Mutating a minibinder against a Helicobacter competence protein

The target is a competence protein from Helicobacter: MRLKLQHAPYIANKISIDLGNSQYITLLAPIQNIAQSALECLQENIQKELAIDERVREILEERSDEIEDFGMDERELFRMCKRQVANEQNFYLAWEERCSDISHQILSSLDTHKLIAFEVSETLIKNIIFKAINEYSKIYDKAEEAVIDKLKKYKRKLIYGTEEYEIVFSKLYEEELRKRGLL

The starting minibinder is: MKFSSRNSSIDVEEFLEAVLFVAKLVKIAQSGDLSEEEREEIAEEILKILTKFKGDPEVLEEILEVFESFLRQ

This is the structural model for those sequences.
Amino acid sequence: MRLKLQHAPYIANKISIDLGNSQYITLLAPIQNIAQSALECLQENIQKELAIDERVREILEERSDEIEDFGMDERELFRMCKRQVANEQNFYLAWEERCSDISHQILSSLDTHKLIAFEVSETLIKNIIFKAINEYSKIYDKAEEAVIDKLKKYKRKLIYGTEEYEIVFSKLYEEELRKRGLL
Amino acid sequence: MKFSSRNSSIDVEEFLEAVLFVAKLVKIAQSGDLSEEEREEIAEEILKILTKFKGDPEVLEEILEVFESFLRQ
């Protein structure tokens, strides 16, 4: 399961809706402010992962001749190095821990900025947020898989990384999200 | 006293150095007819690496995965 910057606005909107529909929570601000606070936390987390990935790519590029000479699996080596960099930066890679951490950050932001009020435990509120992140990240991954499958059947072969590929992918992805009621 | 929290891991550059060194040792062991003394010397170097990281079992597992992947080749 993955978090992408392009998905964050939709996840944040769903978090705000789920919090607003909860009988345990009183919104103290317009729902847009709650969504914006959630969005900023999601974006910060995703940007940290992107920076970790870039750090790992730089390190591996510096040793690329050795890696090639030894015939090492670059995918496995990337995974191993990413774990080490994430540990150095106190970043959770395990999905459940990552979602729990993001949910804590979102609740902390909402509480600090006085955007919600609740009389139940923080654990209950964090679980609402956690469920929203987990369920909708899974749905977006499935939508992306469906688009990739459609591209395999496309009337002509599209080359990954080209502008035409990106245009067709974006169009099919938007159509898939509408079909699933996510727009 | 600090223990192996998420800060107990070596930095990524030290980790990569160790992994590449293990890969080098395995390639040497596979590439030629080694005497028993030479095989034992390589085993000692691998044990030094494993001992260096004995406080971090995730790092040890990853180093062992590198070793095993080359044995399958």
């Amino acid at each position: 399961m993955r978090l992408k910057l392009q998905h964050a606005p939709y996840i944040a909107n769903k978090i705000s809706i789920d919090l607003g529909n909860s009988q345990y929570i009183t919104l103290l601000a317009p729902i847009q402010n709650i969504a914006q606070s959630a969005l900023e936390c999601l974006q910060e987390n995703i940007q940290k992962e992107l920076a970790i990935d870039e750090r790992v790519r730089e390190i591996l590029e510096e040793r690329s001749d050795e890696i090639e000479d030894f015939g090492m699996d670059e995918r496995e080596l990337f995974r191993m190095c990413k774990r080490q960099v994430a540990n150095e930066q106190n970043f959770y890679l395990a999905w459940e821990e990552r979602c729990s951490d993001i949910s804590h950050q979102i609740l902390s932001s909402l509480d600090t900025h006085k955007l919600i009020a609740f009389e139940v435990s923080e654990t209950l509120i964090k679980n609402i947020i956690f469920k929203a992140i987990n369920e909708y990240s899974k749905i977006y991954d499935k939508a992306e898989e469906a688009v990739i499958d459609k591209l395999k059947k496309y009337k002509r072969k599209l080359i990954y990384g080209t502008e035409e590929y990106e245009i067709v992918f974006s169009k099919l992805y938007e159509e898939e999200l509408r079909k699933r009621g996510l727009l | 006293m600090k223990f192996s929290s998420r800060n107990s891991s070596i930095d990524v550059e030290e980790f990569l150095e160790a992994v590449l060194f293990v890969a080098k040792l395995v390639k040497i062991a596979q590439s030629g007819d080694l005497s028993e003394e030479e095989r034992e010397e390589i085993a000692e170097e691998i044990l030094k690496i494993l001992t260096k990281f004995k406080g971090d079992p995730e790092v040890l597992e990853e180093i062992l995965e590198v070793f095993e992947s080359f044995l399958r080749q």

Nothing here was measured in a laboratory; all structures and binding effects are computational predictions.

Trial 1. Can the binder mutation K24I be regarded as beneficial for engaging the target?

Result: No, it is predicted to be detrimental. Lysine and isoleucine at this helix 1 position both rest against target F70, so the contacts leave the loss unexplained. The site may prefer a long, positively charged side chain.

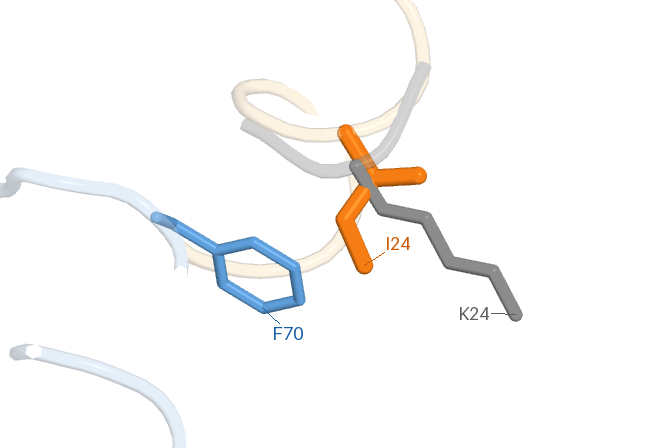
K24I beside target F70, with the old side chain gray, the new one orange and the target residue blue. Only one of the repeated predictions is pictured each time, with dashes for its possible hydrogen bonds; a bond that most other predictions lack is treated as absent in the text.

Trial 2. Does K27E/E62Q compromise binding?

Result: No, predicted binding is about the same, and the starting design remains the running best. In helix 1, E27 still meets target F70 but loses lysine's hydrogen bond to its backbone. In helix 3, Q62 stays against target M80 and R83 without the salt bridge to R83. Neither polar link seems essential.

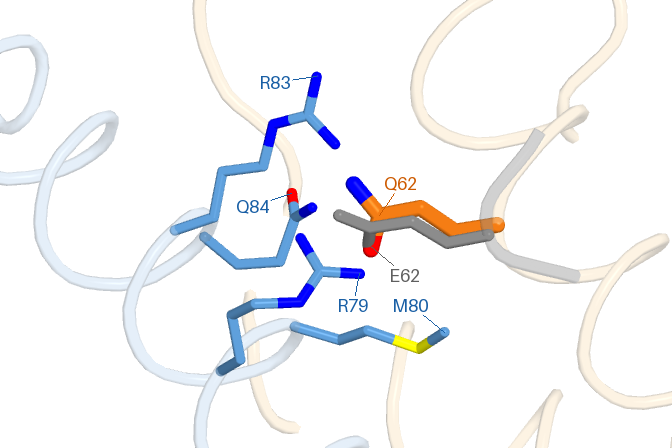
E62Q with target R79, M80, R83 and Q84.

Trial 3. Is the E58D/F70A variant at least as good as the running best?

Result: Yes, it roughly matches it in the predictions, but is not kept. In helix 3, position 58 only grazes target R83 with either acid, while alanine at 70 gives up the ring's contact with target M72. That ring appears dispensable.

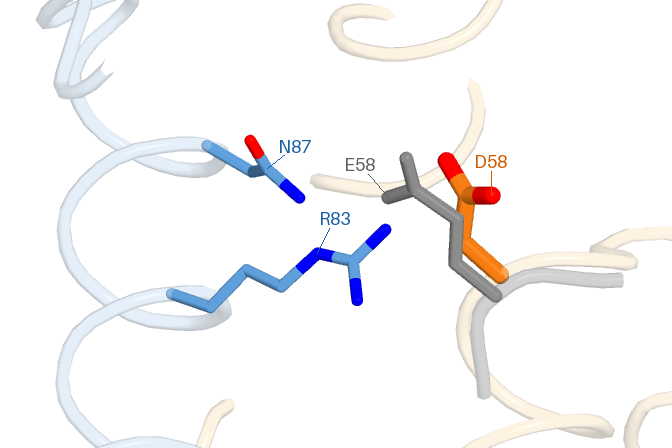
E58D with target R83 and N87.

Trial 4. Does the I10V/F15A/K24R/F70L variant hold the target more tightly?

Result: Seemingly yes; predicted binding improves, and this becomes the running best. R24 keeps the contact with target F70 and adds a salt bridge to target E66, despite the like-charged R63 nearby. A15 largely withdraws from target M80, C81 and Q84, while binder V19 and L20 pick up target M80 and M72 respectively. V10 stays peripheral, and L70 trades target M72 for a light touch on target F70.

Binder E62 also leaves target R83, which E58 now meets. The new salt bridge and a resettled helix 1 are plausible causes, but no single mutation can take the credit.

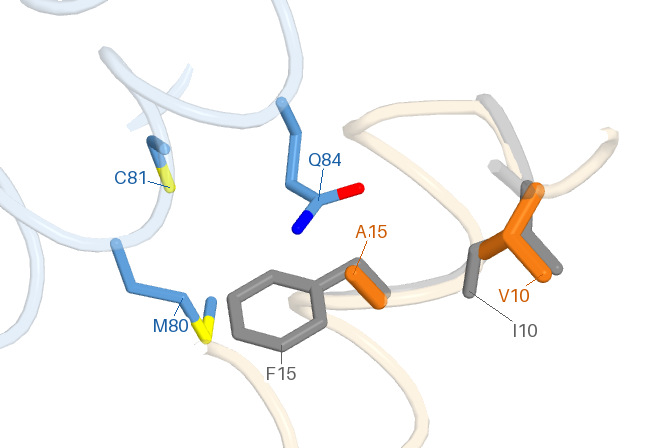
F15A/I10V with target M80, C81 and Q84.

Trial 5. Is D11H/L16I/D56N/E62L beneficial for engaging the target?

Result: No, it is predicted to be highly detrimental. In helix 1, L16 lies against target L60, R63 and C81, whereas I16 meets I59 and C81. L62 retains target M80 but loses E76 and L77. H11 skims target E88, and loop residue N56 loses a faint contact with target Q84. Isoleucine branches close to the backbone and may fit poorly at 16, though its effect is not isolated.

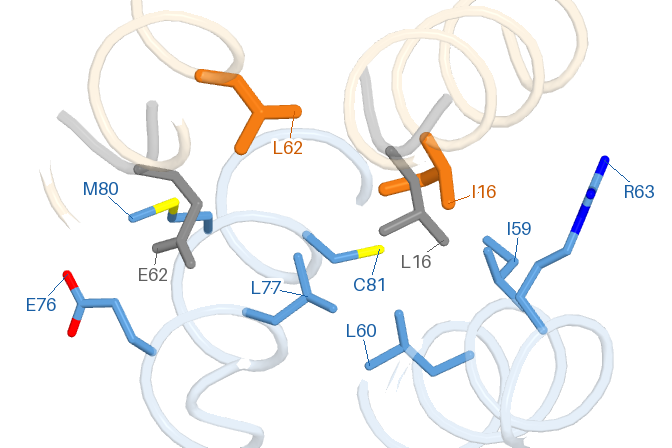
L16I/E62L with target I59, L60, R63, E76, L77, M80 and C81.

Trial 6. Does F3T/D11G/A23K/E61A weaken binding?

Result: No, modelled binding is essentially intact, and the running best stands. In helix 1, K23 contacts target F70 and M72 as alanine does, and G11 removes a negative charge near target E88. Loop residue T3 lets go of target Y92, and A61 in helix 3 loses a salt bridge to target R79. These effects may be small or may cancel.

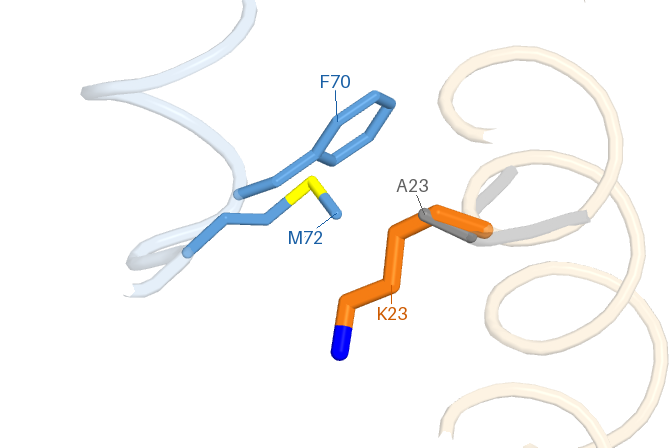
A23K with target F70 and M72.

Trial 7. Does D11P/F53Y/D56H/E62D clear the bar set by the running best?

Result: No, it is predicted to fall far short. The variant cannot be placed reliably on the target, so its contacts are unknown. Proline lacks a backbone amide hydrogen and could disturb helix 1, while the shorter D62 might not reach target L77 and M80 as glutamate does. Binder F53 in helix 2 and loop residue D56 have little or no contact to lose.

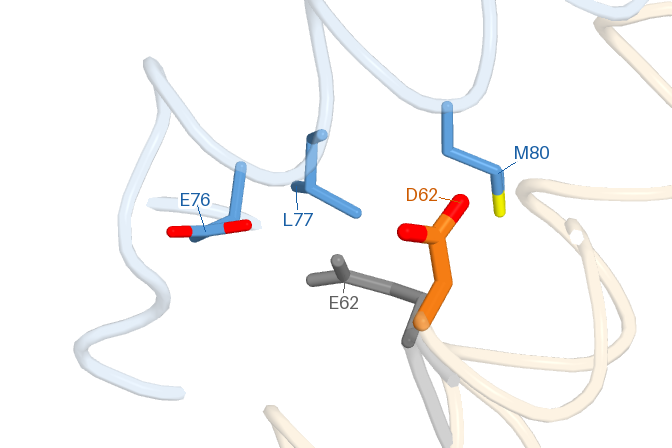
E62D laid onto the earlier design's pose, with target E76, L77 and M80.

Trial 8. Does A23G tighten the binder's hold?

Result: Seemingly not; its predicted grip loosens. A23 nestles against target F70 and M72, while glycine only brushes M72. Since lysine is tolerated here in trial 6, the position probably needs some side chain, both to cover this hydrophobic patch and to steady helix 1.

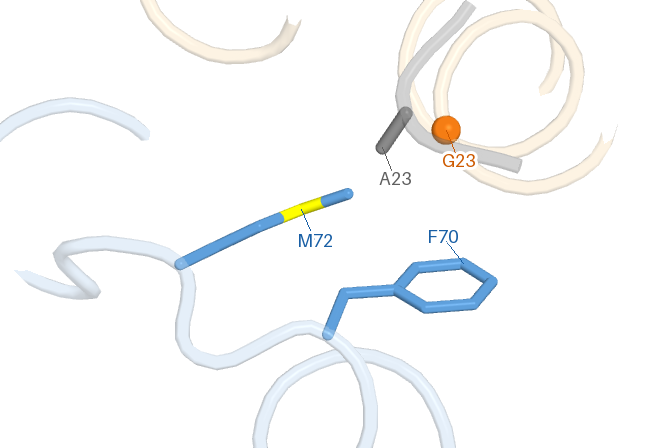
A23G with target F70 and M72.

Trial 9. Can F3P/E58A be counted as a benefit?

Result: No, it is computed to be inconsequential and is set aside. Loop position 3 moves from target Y92 to N90. A58 still touches target R83 but cannot form glutamate's salt bridge. New contacts, including a hydrogen bond from binder D56 to target Q84, may compensate.

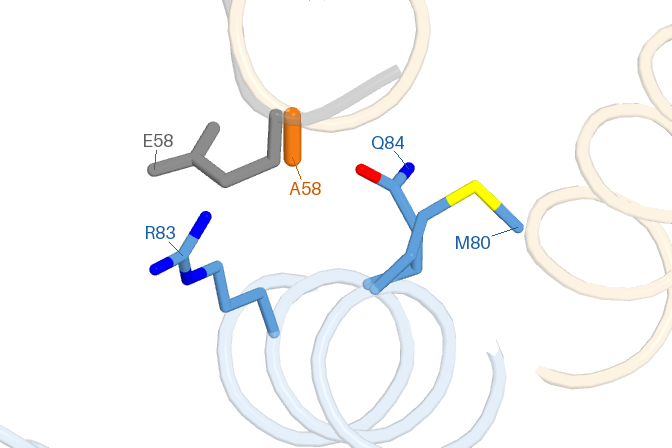
E58A with target M80, R83 and Q84.

Trial 10. Does F67A compromise binding?

Result: It doesn't; it strengthens predicted binding and joins the running best. Neither residue at this helix 3 position makes lasting contact with the target. Elsewhere, binder R6 loses target N90 and Y92, and binder L16 loses target C81, so the contacts do not explain the gain. Removing the ring might change how the binder's helices sit together.

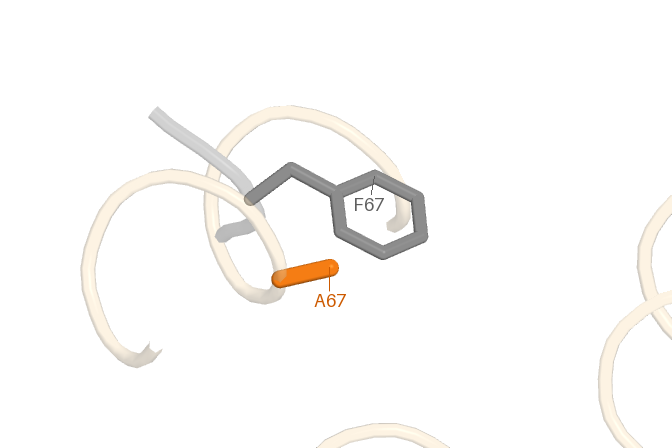
F67A, with no target residue close enough to draw.

Trial 11. Does E62V/E65S measure up to the running best?

Result: Yes, it is predicted to surpass it, and both mutations are carried forward. The two helix 3 glutamates sit near target E76, another negative charge. V62 keeps contact with target E76 and M80 without that charge, though it loses L77, and S65 forms a hydrogen bond to E76. Relief of repulsion is a likely explanation for the pair's gain.

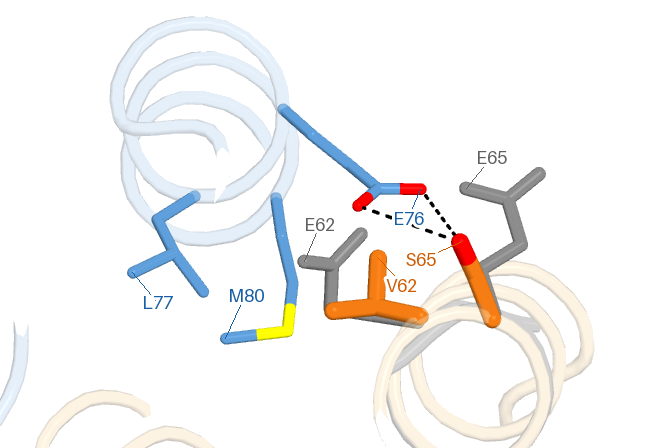
E62V/E65S with target E76, L77 and M80.

Trial 12. Does the L16F/L20Y/S65P/L70R variant grip more firmly?

Result: Seemingly not; its predicted grip is far looser, and no reliable bound arrangement emerges. Aromatic rings may crowd the spaces where L16 meets target L60 and R63, and L20 meets target R63, E66 and M72. P65 removes the hydroxyl that bonds to target E76 and could kink helix 3, while R70 puts a charge where leucine meets target F70.

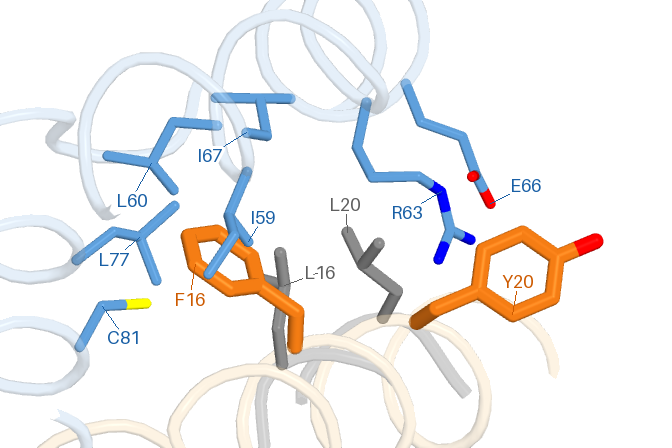
L16F/L20Y laid onto the earlier design's pose, with target I59, L60, R63, E66, I67, L77 and C81.

Trial 13. Does V10H/V19F/K27L/V62I help the binder engage?

Result: No, the predicted harm is large. In helix 1, F19 adds target L77 to valine's contacts with M72 and M80, L27 stays on target F70, and H10 remains marginal. In helix 3, I62 loses target E76 and the unchanged V59 loses target M80. Extra bulk around M80 may displace helix 3, outweighing the added contacts.

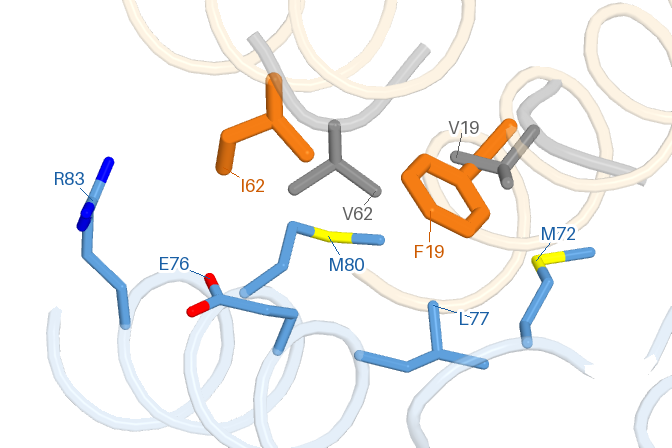
V19F/V62I with target M72, E76, L77, M80 and R83.

Trial 14. Does binding suffer with S69R?

Result: No, it is expected to stay about the same, and the running best keeps serine. S69 in helix 3 has no stable target partner, and arginine only skims target D73 and E76. The charges are complementary, but probably too loosely paired to matter.

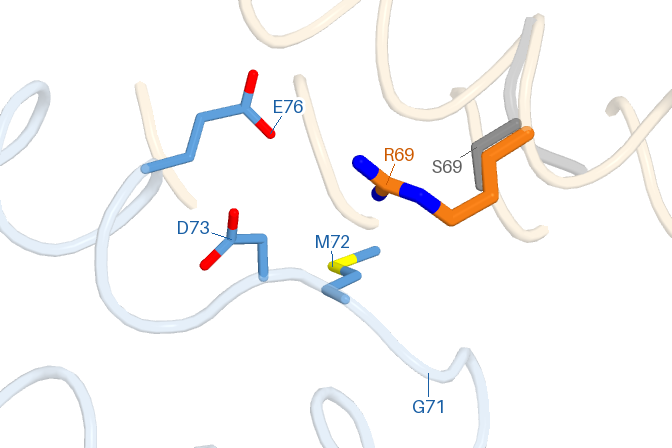
S69R with target G71, M72, D73 and E76.

Trial 15. Is S9M/E58A/V59L/L70F at least a match for the running best?

Result: No, its predicted binding falls short. A58 loses the salt bridge to target R83, L59 keeps target M80 but loses Q84, and phenylalanine at binder position 70 loses leucine's contact with target F70. Position 9 stays off the interface. Binder V62 and S65 also part from target E76, suggesting that helix 3 sits less well. E58A is tolerated in trial 9, so it may not be the main cause.

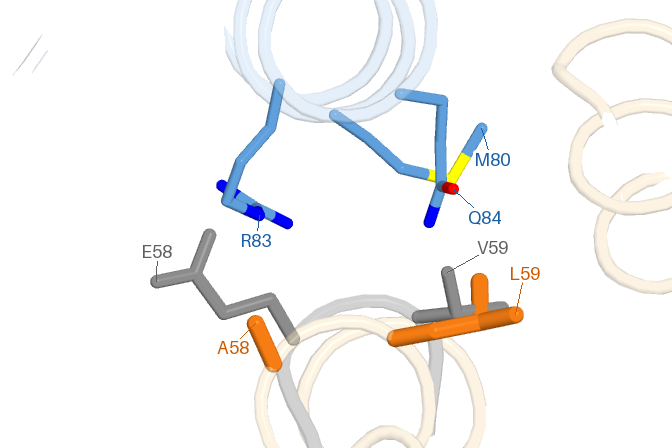
V59L/E58A with target M80, R83 and Q84.

Trial 16. Does the V66I variant hold on more tightly?

Result: Seemingly not; its modelled hold weakens. Both side chains reach from helix 3 to target M72, so the contacts offer no explanation. There may simply be too little room for isoleucine's extra carbon.

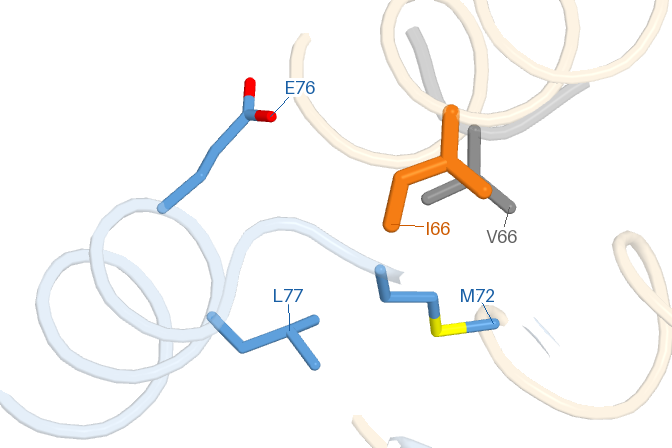
V66I with target M72, E76 and L77.

Trial 17. Can V12M/V19I/L20V/E58Q be regarded as beneficial?

Result: No, it is predicted to be severely detrimental. In helix 1, M12 keeps valine's contacts with target I59, C81, Q84 and V85 but loses the backbone hydrogen bond to target E88. I19 adds target L77, while the shorter V20 no longer reaches target R63. Q58 touches target R83 without a salt bridge. Resizing these hydrophobic residues may unseat helix 1, though their effects cannot be separated.

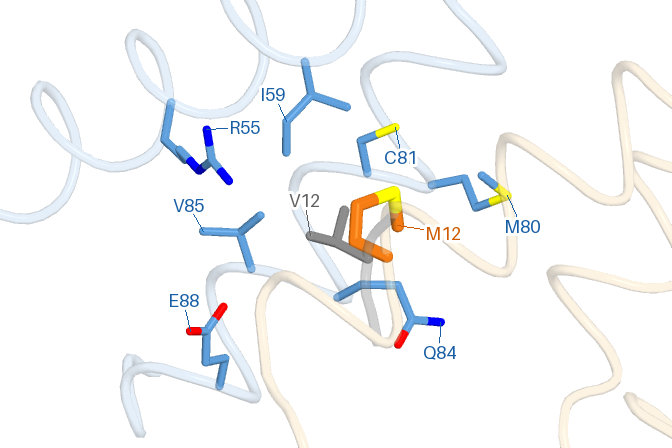
V12M with target R55, I59, M80, C81, Q84, V85 and E88.

The best design overall comes from trial 11. It carries I10V/F15A/K24R/E62V/E65S/F67A/F70L, has a confidently modelled interface, and is predicted to bind far better than the start.

Its sequence is: MKFSSRNSSVDVEEALEAVLFVARLVKIAQSGDLSEEEREEIAEEILKILTKFKGDPEVLEVILSVAESLLRQ

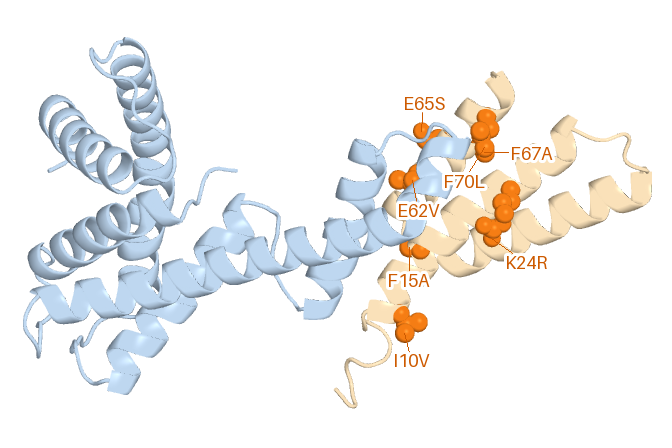
The final complex, with the target pale blue, the binder pale orange and side chains that differ from the start as orange spheres.

Against this target, the predictions favor modestly sized hydrophobic side chains along two binder helices. On helix 1, V12 sits among target I59, C81, Q84 and V85, L16 meets target L60 and R63, V19 spans target M72 and M80, and L20 meets target R63, E66 and M72. Binder A23, R24 and K27 cover target F70. On helix 3, V59 and V62 meet target M80, V66 meets target M72, and L70 meets target F70. Away from the interface, alanine is preferred to phenylalanine at 67.

Around that core, the favored design pairs binder E17 with target R63, R24 with target E66, and E58 with target R83, although the last bridge seems expendable. Near target E76, the predictions prefer neutral residues at binder positions 62 and 65, with serine offering a hydrogen bond. They argue directly against glycine at 23 and isoleucine at 24 or 66. Less certainly, because those mutations come in groups, they also disfavor proline in the binding helices and bulkier or differently branched side chains at 12, 16, 19 and 20.